# Reading a nanobody interface on riboflavin kinase

The surface this nanobody covers on riboflavin kinase from Desulfurococcaceae is made of several strands, a short stretch of helix and neighbouring loops. It mixes aromatic and aliphatic side chains with charged and polar ones.

Target sequence: MYLVLRGEVVEGFGVGAKYVTMPSYNILLTELLDGVPYPGTLNIRINSTYEELVKNCTPSNIKSIVVGGEERGGFYYWFGEILGKENLWVLVTRPHLSKHEPDIIEVLAEENLREKLSLRNGSEITLKIYCGELTSSRK

Starting nanobody: QVQLVESGGGLVQAEGSLRLSCLVSGDVFSEALLGWYRQAPGKQREFVARISSDGNTKYADSVRGRFTISKDNSKKTLYLQMGSLQPEDTAVYYCRLTYASIYWGQGTQVTVSS

The two are predicted to dock like this:
């Protein structure tokens, strides 16, 4: 099962690059992406909330991660593709402790997506995200 | 449920060829990211090749031009055509499927003798 959603590229300062480059997160994200992530995320405003996205398309859930012996916040993630002339394999994330508005999700990849796709704030993208199997956990 | 079964490994002379297959159970094959990895004795598992749902491919530099990844959606089978094999290609080869989760096969041994 998959979900297709449209989103608008928004200002992407700060927090994404920081957590992508932290050693424990970077190792995990590298394994998930099958490659070293570009040190930054593409911030996307969607027409709903991340809570509705989680409800309608079951993510993988990293509850926490240990950094230097301390437990740190985890994140939801989905494997997906940015749809276009060529589809680009990406990781879509929502950190549990994110301070972004609920309609913001973060997309990361091996490449600088803004440069590769010539994106700027206000650009529209189309995402295809892959949904986990529904057990009893979503209810 | 997703299960991956590799086959086609074996012993081959240098400069020879092999074709690996990975049969995938489950309905997600055509949508998934599919790939081959290998692990030589005493080394970390390394990326070899991948193919996306729309057919785009990526190769490790060490195999580009010699290996070809392909798939057959109707047979739910991923392939790796390996040509111009060298002793340094000796490894256990694993198929991998990525969709909502990551799935690995059991591996198939490829041994290239000089």

Every structure and binding outcome here is a computer prediction, not a measurement. Residues are numbered sequentially along each chain, without an antibody numbering scheme. Each mutant is made from and compared with the template, the best design so far, and only a predicted improvement displaces it.

## 1. D54L

Does D54L cost us anything in binding to the target? Yes, binding is predicted to fall.

The binder's Asp54, in CDR2, rests against target Asn87 and hydrogen-bonds to its backbone. Leucine is similar in size but has no polar group on its side chain, so losing that bond is a plausible cause. The mutant has no reliable modelled pose in which to check this.

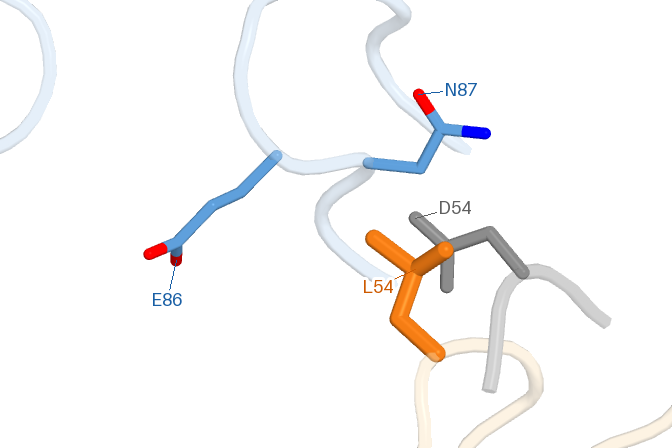
D54L is shown near target Glu86 and Asn87, with the old side chain gray, the new one orange and target residues blue. Throughout, dashed lines are the polar contacts of just the one model drawn; only those that persist from model to model count as bonds in the text.

## 2. R96S

Can I order R96S without worrying about losing binding? No, predicted binding drops sharply.

From CDR3, the binder's Arg96 hydrogen-bonds to the backbone of target Glu31 and lies against target Asp34. The mutant cannot be placed with confidence, but serine probably lacks both the reach and the positive charge that suit this acidic spot.

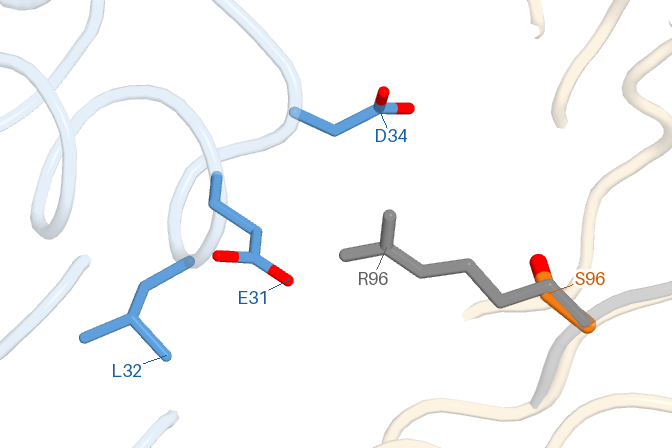
R96S is laid onto the template's pose beside target Glu31, Leu32 and Asp34.

## 3. Y99S

Does Y99S disrupt the binder's association with the target? No, predicted association is about the same, so the template stays.

The binder's Tyr99, in CDR3, packs against target Tyr130 and hydrogen-bonds to the backbone of target Met1. Serine keeps the packing and loses the bond. Elsewhere, binder Glu31 gains a backbone hydrogen bond to target Lys128, while binder Asp54 comes close to the like charge of target Glu81. The aromatic ring appears dispensable here.

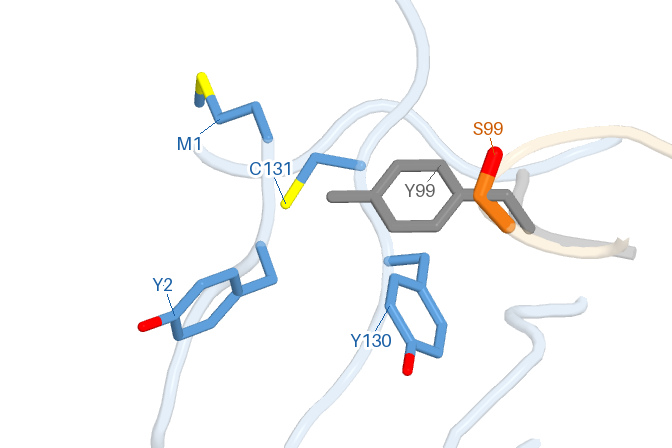
Y99S is shown with target Met1, Tyr2, Tyr130 and Cys131.

## 4. R96Y+I102Y

Is R96Y+I102Y better, worse or a tie? Much worse, by prediction.

Tyrosine at 96 removes the positive charge beside target Asp34. Tyrosine at 102, also in CDR3, puts a hydroxyl-bearing ring where isoleucine packs against target Leu32 and Phe79. No dependable pose emerges. Since R96S alone is so damaging, losing arginine could explain the result, which leaves Tyr102 unjudged.

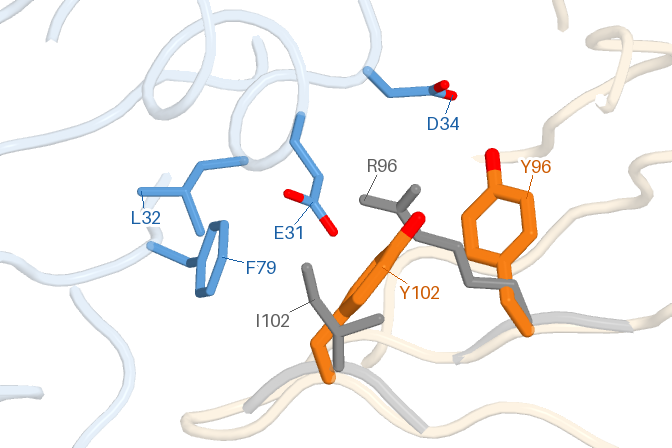
R96Y+I102Y is laid onto the template's pose near target Glu31, Leu32, Asp34 and Phe79.

## 5. E31A+R50N

Is E31A+R50N worth synthesizing if my goal is tighter binding? No, it is expected to bind far worse.

The binder's Glu31, in CDR1, forms a salt bridge with target Lys128 and a backbone hydrogen bond to target Tyr130. Its Arg50, in CDR2, forms salt bridges with target Asp34 and Glu110 and bonds to the Asp34 backbone. Neutral replacements cannot make these charge pairs. The mutant's pose is uncertain, and either replacement could be responsible.

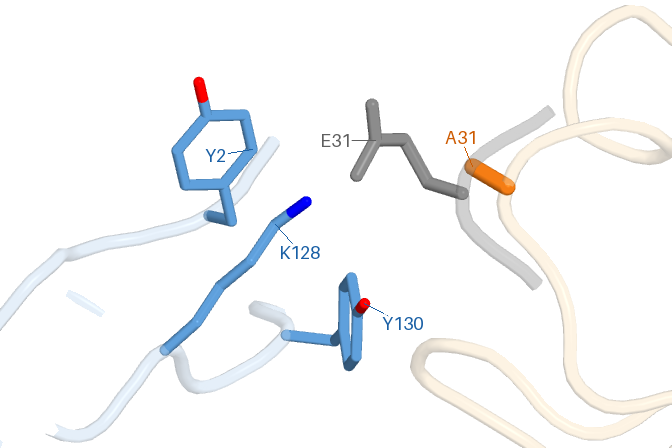
E31A is shown with target Tyr2, Lys128 and Tyr130.

## 6. S53T+Y99F

Is S53T+Y99F likely to be harmful to binding? Yes, the prediction is that it does harm.

The binder's Ser53, in CDR2, hydrogen-bonds to target Glu81; threonine keeps the hydroxyl but adds a methyl group. Phenylalanine at 99 lacks the hydroxyl that can bond to target Met1. Because Y99S loses that bond harmlessly, crowding at 53 is a reasonable suspicion, though neither an isolated test nor a trustworthy pose confirms it.

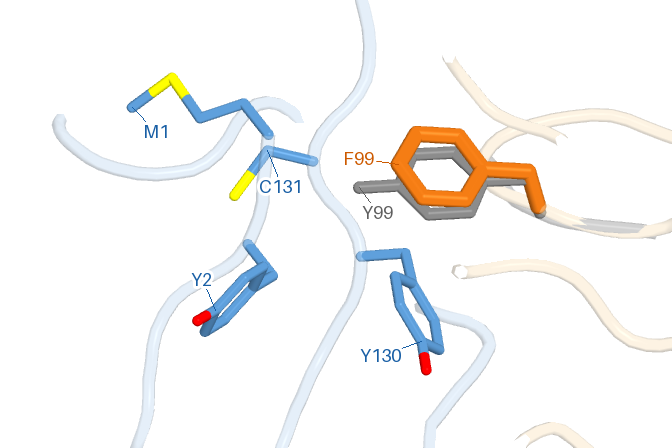
Y99F is shown with target Met1, Tyr2, Tyr130 and Cys131.

## 7. L33V

Does L33V cost us anything in binding? Yes, some predicted binding is lost.

The binder's Leu33, in CDR1, packs against target Trp89. Valine is also hydrophobic but is a carbon shorter, and may not reach the ring as well. This remains an inference, as the mutant settles into no clear pose.

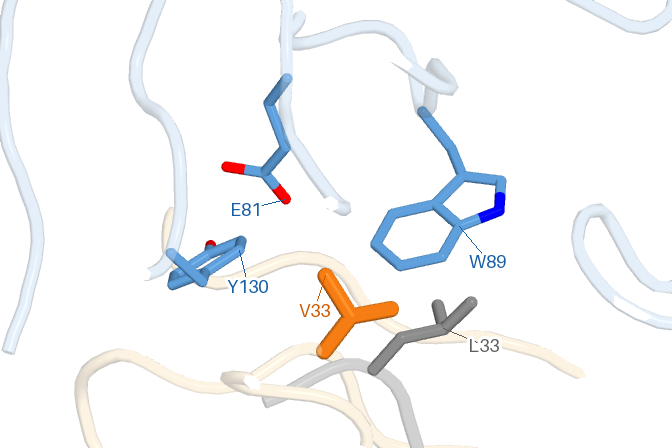
L33V is shown with target Glu81, Trp89 and Tyr130.

## 8. L33I

Can I order L33I without worrying about losing binding? Yes, predicted binding holds steady, and the template keeps its leucine.

Isoleucine preserves the contact with target Trp89 and also touches target Glu81 and Tyr130. Other contacts appear, including binder Arg50 against Trp89, without a net benefit. Isoleucine branches near the backbone as valine does, so their different outcomes suggest that size matters more than branching.

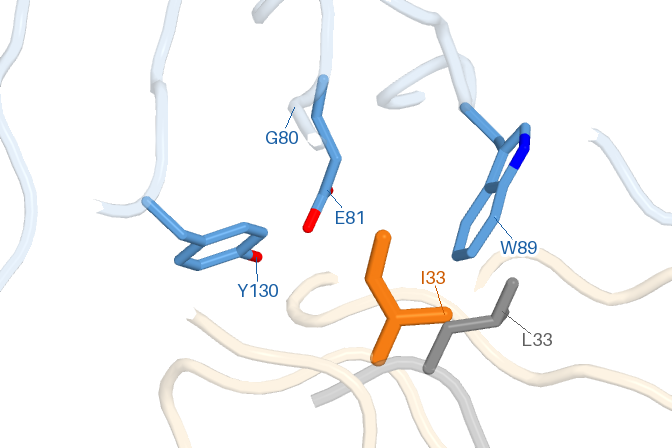
L33I is shown with target Gly80, Glu81, Trp89 and Tyr130.

## 9. E31D+A100S+S101R

Does E31D+A100S+S101R disrupt association with the target? No, association is predicted to improve, and this mutant becomes the template.

The binder's Asp31 keeps the salt bridge to target Lys128 and the backbone bond to target Tyr130, and now packs against Tyr130 too. The shorter acid may fit more snugly. In CDR3, positions 100 and 101 only graze the target, around Phe79, both before and after. The visible change is at 31, but the gain cannot be assigned to any one replacement.

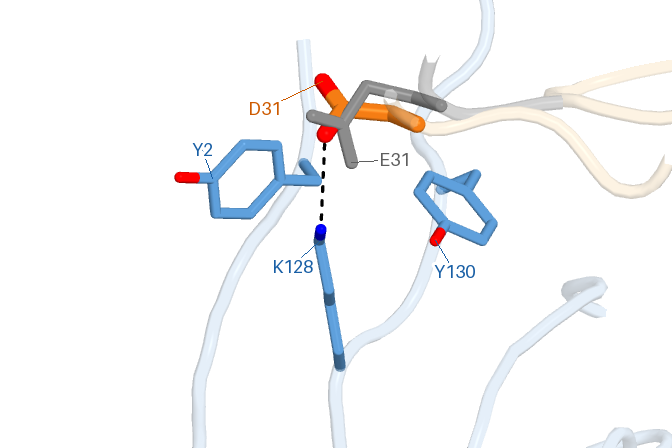
E31D is shown with target Tyr2, Lys128 and Tyr130.

## 10. R50Q+D54E

Is R50Q+D54E better, worse or a tie? Far worse, according to the prediction.

In this template, binder Arg50 pairs with target Glu110, a salt bridge that glutamine cannot form. Binder Asp54 bonds to the backbone of target Asn87 while sitting near target Glu81. A longer acid might miss that bond or increase the repulsion. With no credible pose, these possibilities cannot be separated.

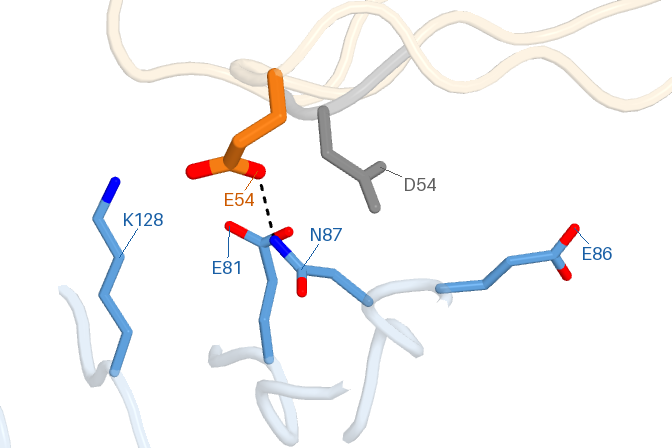
D54E is shown with target Glu81, Glu86, Asn87 and Lys128.

## 11. N56Y+R96N

Is N56Y+R96N worth synthesizing for tighter binding? No, its predicted binding is much weaker.

The binder's Asn56, in CDR2, touches and hydrogen-bonds to target Glu86, where tyrosine would add considerable bulk. Binder Arg96 now forms a salt bridge with target Asp34, which asparagine cannot supply. The pose is unresolved, but as with the other replacements of Arg96, that loss may be explanation enough.

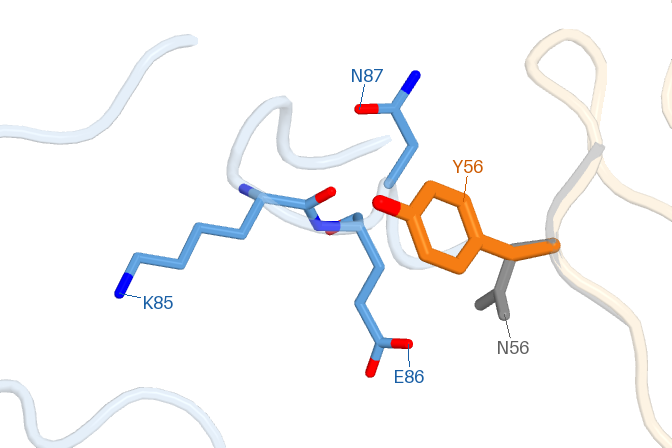
N56Y is laid onto the template's pose beside target Lys85, Glu86 and Asn87.

## 12. S53F+D54G

Is S53F+D54G likely to be harmful to binding? Yes, it is predicted to be very harmful.

Phenylalanine puts a large nonpolar ring where binder Ser53 bonds to target Glu81. Glycine removes the side chain that meets target Asn87 and may loosen the CDR2 turn. No convincing pose is found, and either change could undo this polar patch.

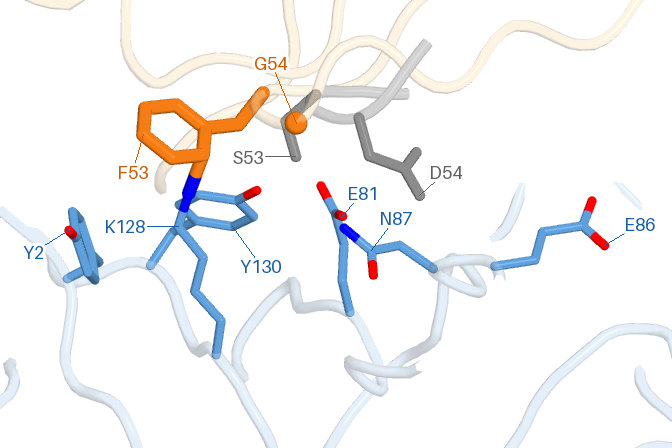
S53F+D54G is shown with target residues including Glu81, Glu86 and Asn87.

## 13. I102F

Does I102F cost us anything in binding? No, it gains predicted binding and becomes the template.

By this stage, binder Ile102 packs only against target Phe79. Phenylalanine reaches target Leu32 as well, and its larger nonpolar face probably covers this hydrophobic patch better. Elsewhere, binder Phe47 and Lys58 gain contacts with target Asp34, and binder Arg50 bonds to the backbone of target Leu33. Binder Asp31 and Arg96 lose their packing on target Tyr130 and Asp34, respectively.

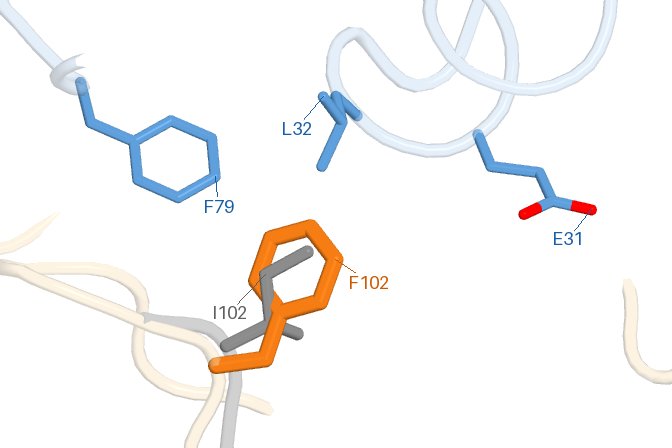
I102F is shown with target Glu31, Leu32 and Phe79.

## 14. Y99M+S100N

Can I order Y99M+S100N without worrying about losing binding? Yes, predicted binding improves, and both replacements enter the template.

The binder's flexible Met99 packs against target Met1 and Tyr130, as tyrosine does in the preceding template. Where Ser100 only brushes the surface, Asn100 makes a backbone hydrogen bond to target Ser60 and packs against target Gly132. Binder Asp31 also gains contacts with target Tyr2 and Lys128, and binder Leu33 with target Glu81. A better-seated CDR3 could explain the gain, though neither replacement is tested alone.

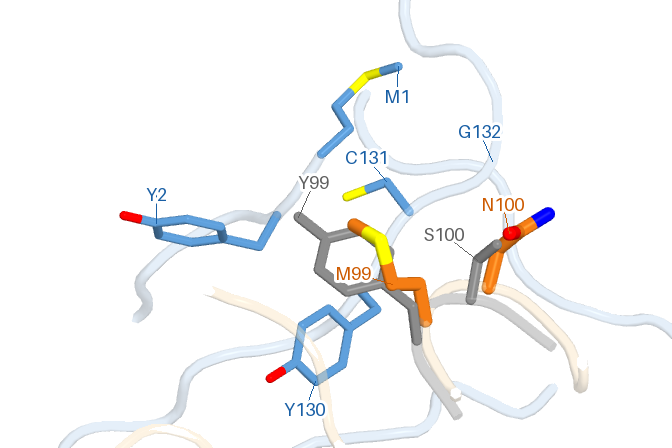
Y99M+S100N is shown with target Met1, Tyr2, Tyr130, Cys131 and Gly132.

## 15. D31V+T98Y

Does D31V+T98Y disrupt association with the target? Yes, the modelled association weakens.

The binder's Val31 touches target Met1 and Tyr2 but lacks the backbone bonds that Asp31 makes to target Lys128 and Tyr130. In CDR3, Tyr98 keeps threonine's contact with target Phe79, adds packing on Tyr130 and bonds to target Ser60.

However, the whole binder shifts. New contacts form, but its Arg50 loses the salt bridge to target Glu110, and its Leu33 and Ser53 lose contacts with target Glu81. Local gains seem to come at the expense of the wider fit.

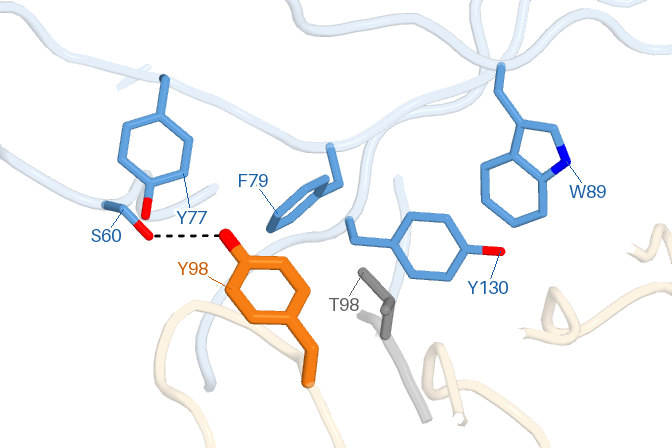
T98Y is shown with target Ser60, Tyr77, Phe79, Trp89 and Tyr130.

## 16. S52N+D54G+F102Q

Is S52N+D54G+F102Q better, worse or a tie? Its predicted binding is far worse.

In CDR2, Ser52 hardly meets the target, whereas Asn52 bonds to the backbone of target Asn87. Gly54, though, gives up aspartate's hold on that residue, and polar Gln102 keeps target Phe79 but loses target Leu32. Binder Leu33 also loses target Glu81 and Tyr130, and binder Ser53 loses its backbone bond to Glu81. The new bond apparently cannot offset these losses.

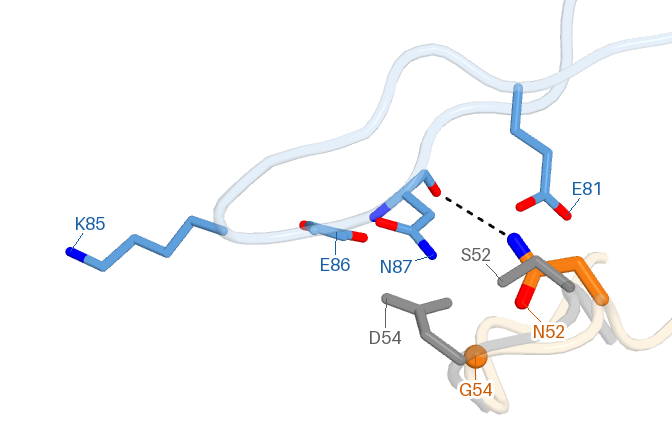
S52N and D54G are shown with target Glu81, Lys85, Glu86 and Asn87.

## What this target wants from a binder

The best design is the mutant from step 14, carrying E31D+Y99M+A100N+S101R+I102F relative to the start. It is predicted to bind far better than the starting nanobody, with a confidently modelled interface.

Final sequence: QVQLVESGGGLVQAEGSLRLSCLVSGDVFSDALLGWYRQAPGKQREFVARISSDGNTKYADSVRGRFTISKDNSKKTLYLQMGSLQPEDTAVYYCRLTMNRFYWGQGTQVTVSS

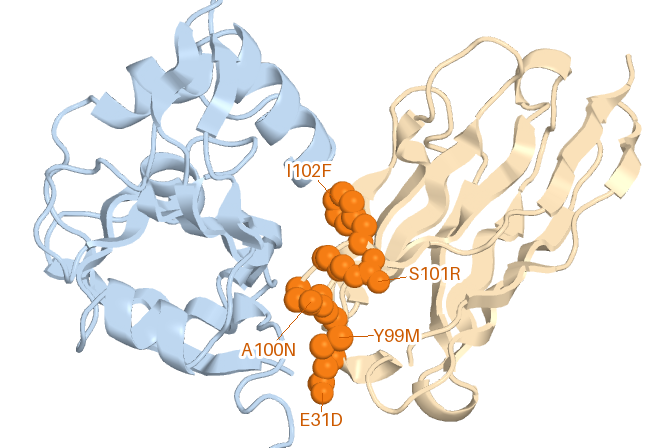
The final complex shows the target in pale blue and the binder in pale orange, with side chains changed from the start as orange spheres.

The predictions favor long, positive side chains facing the target's acids. Binder Arg96 pairs with target Asp34, Arg50 with Asp34 and Glu110, and Lys58 with Glu110. Every mutant lacking Arg96 or Arg50 fares far worse, although only Arg96 is tested alone.

They also favor nonpolar side chains of sufficient size: leucine or isoleucine at binder position 33 against target Trp89, and phenylalanine at 102 against target Leu32 and Phe79. Position 99, beside target Tyr130, is more tolerant, and the best design pairs methionine there with Asn100.

Compact polar residues suit the rest: binder Asp31 by target Lys128 and Tyr130, Ser53 by target Glu81, and Asp54 and Asn56 by target Glu86 and Asn87. The predictions argue against removing the arginines, shrinking 33 to valine or replacing Asp54. Less certainly, since these changes come only in combinations, they discourage a nonpolar residue at 31, added bulk at 53 or 98, and a polar residue at 102.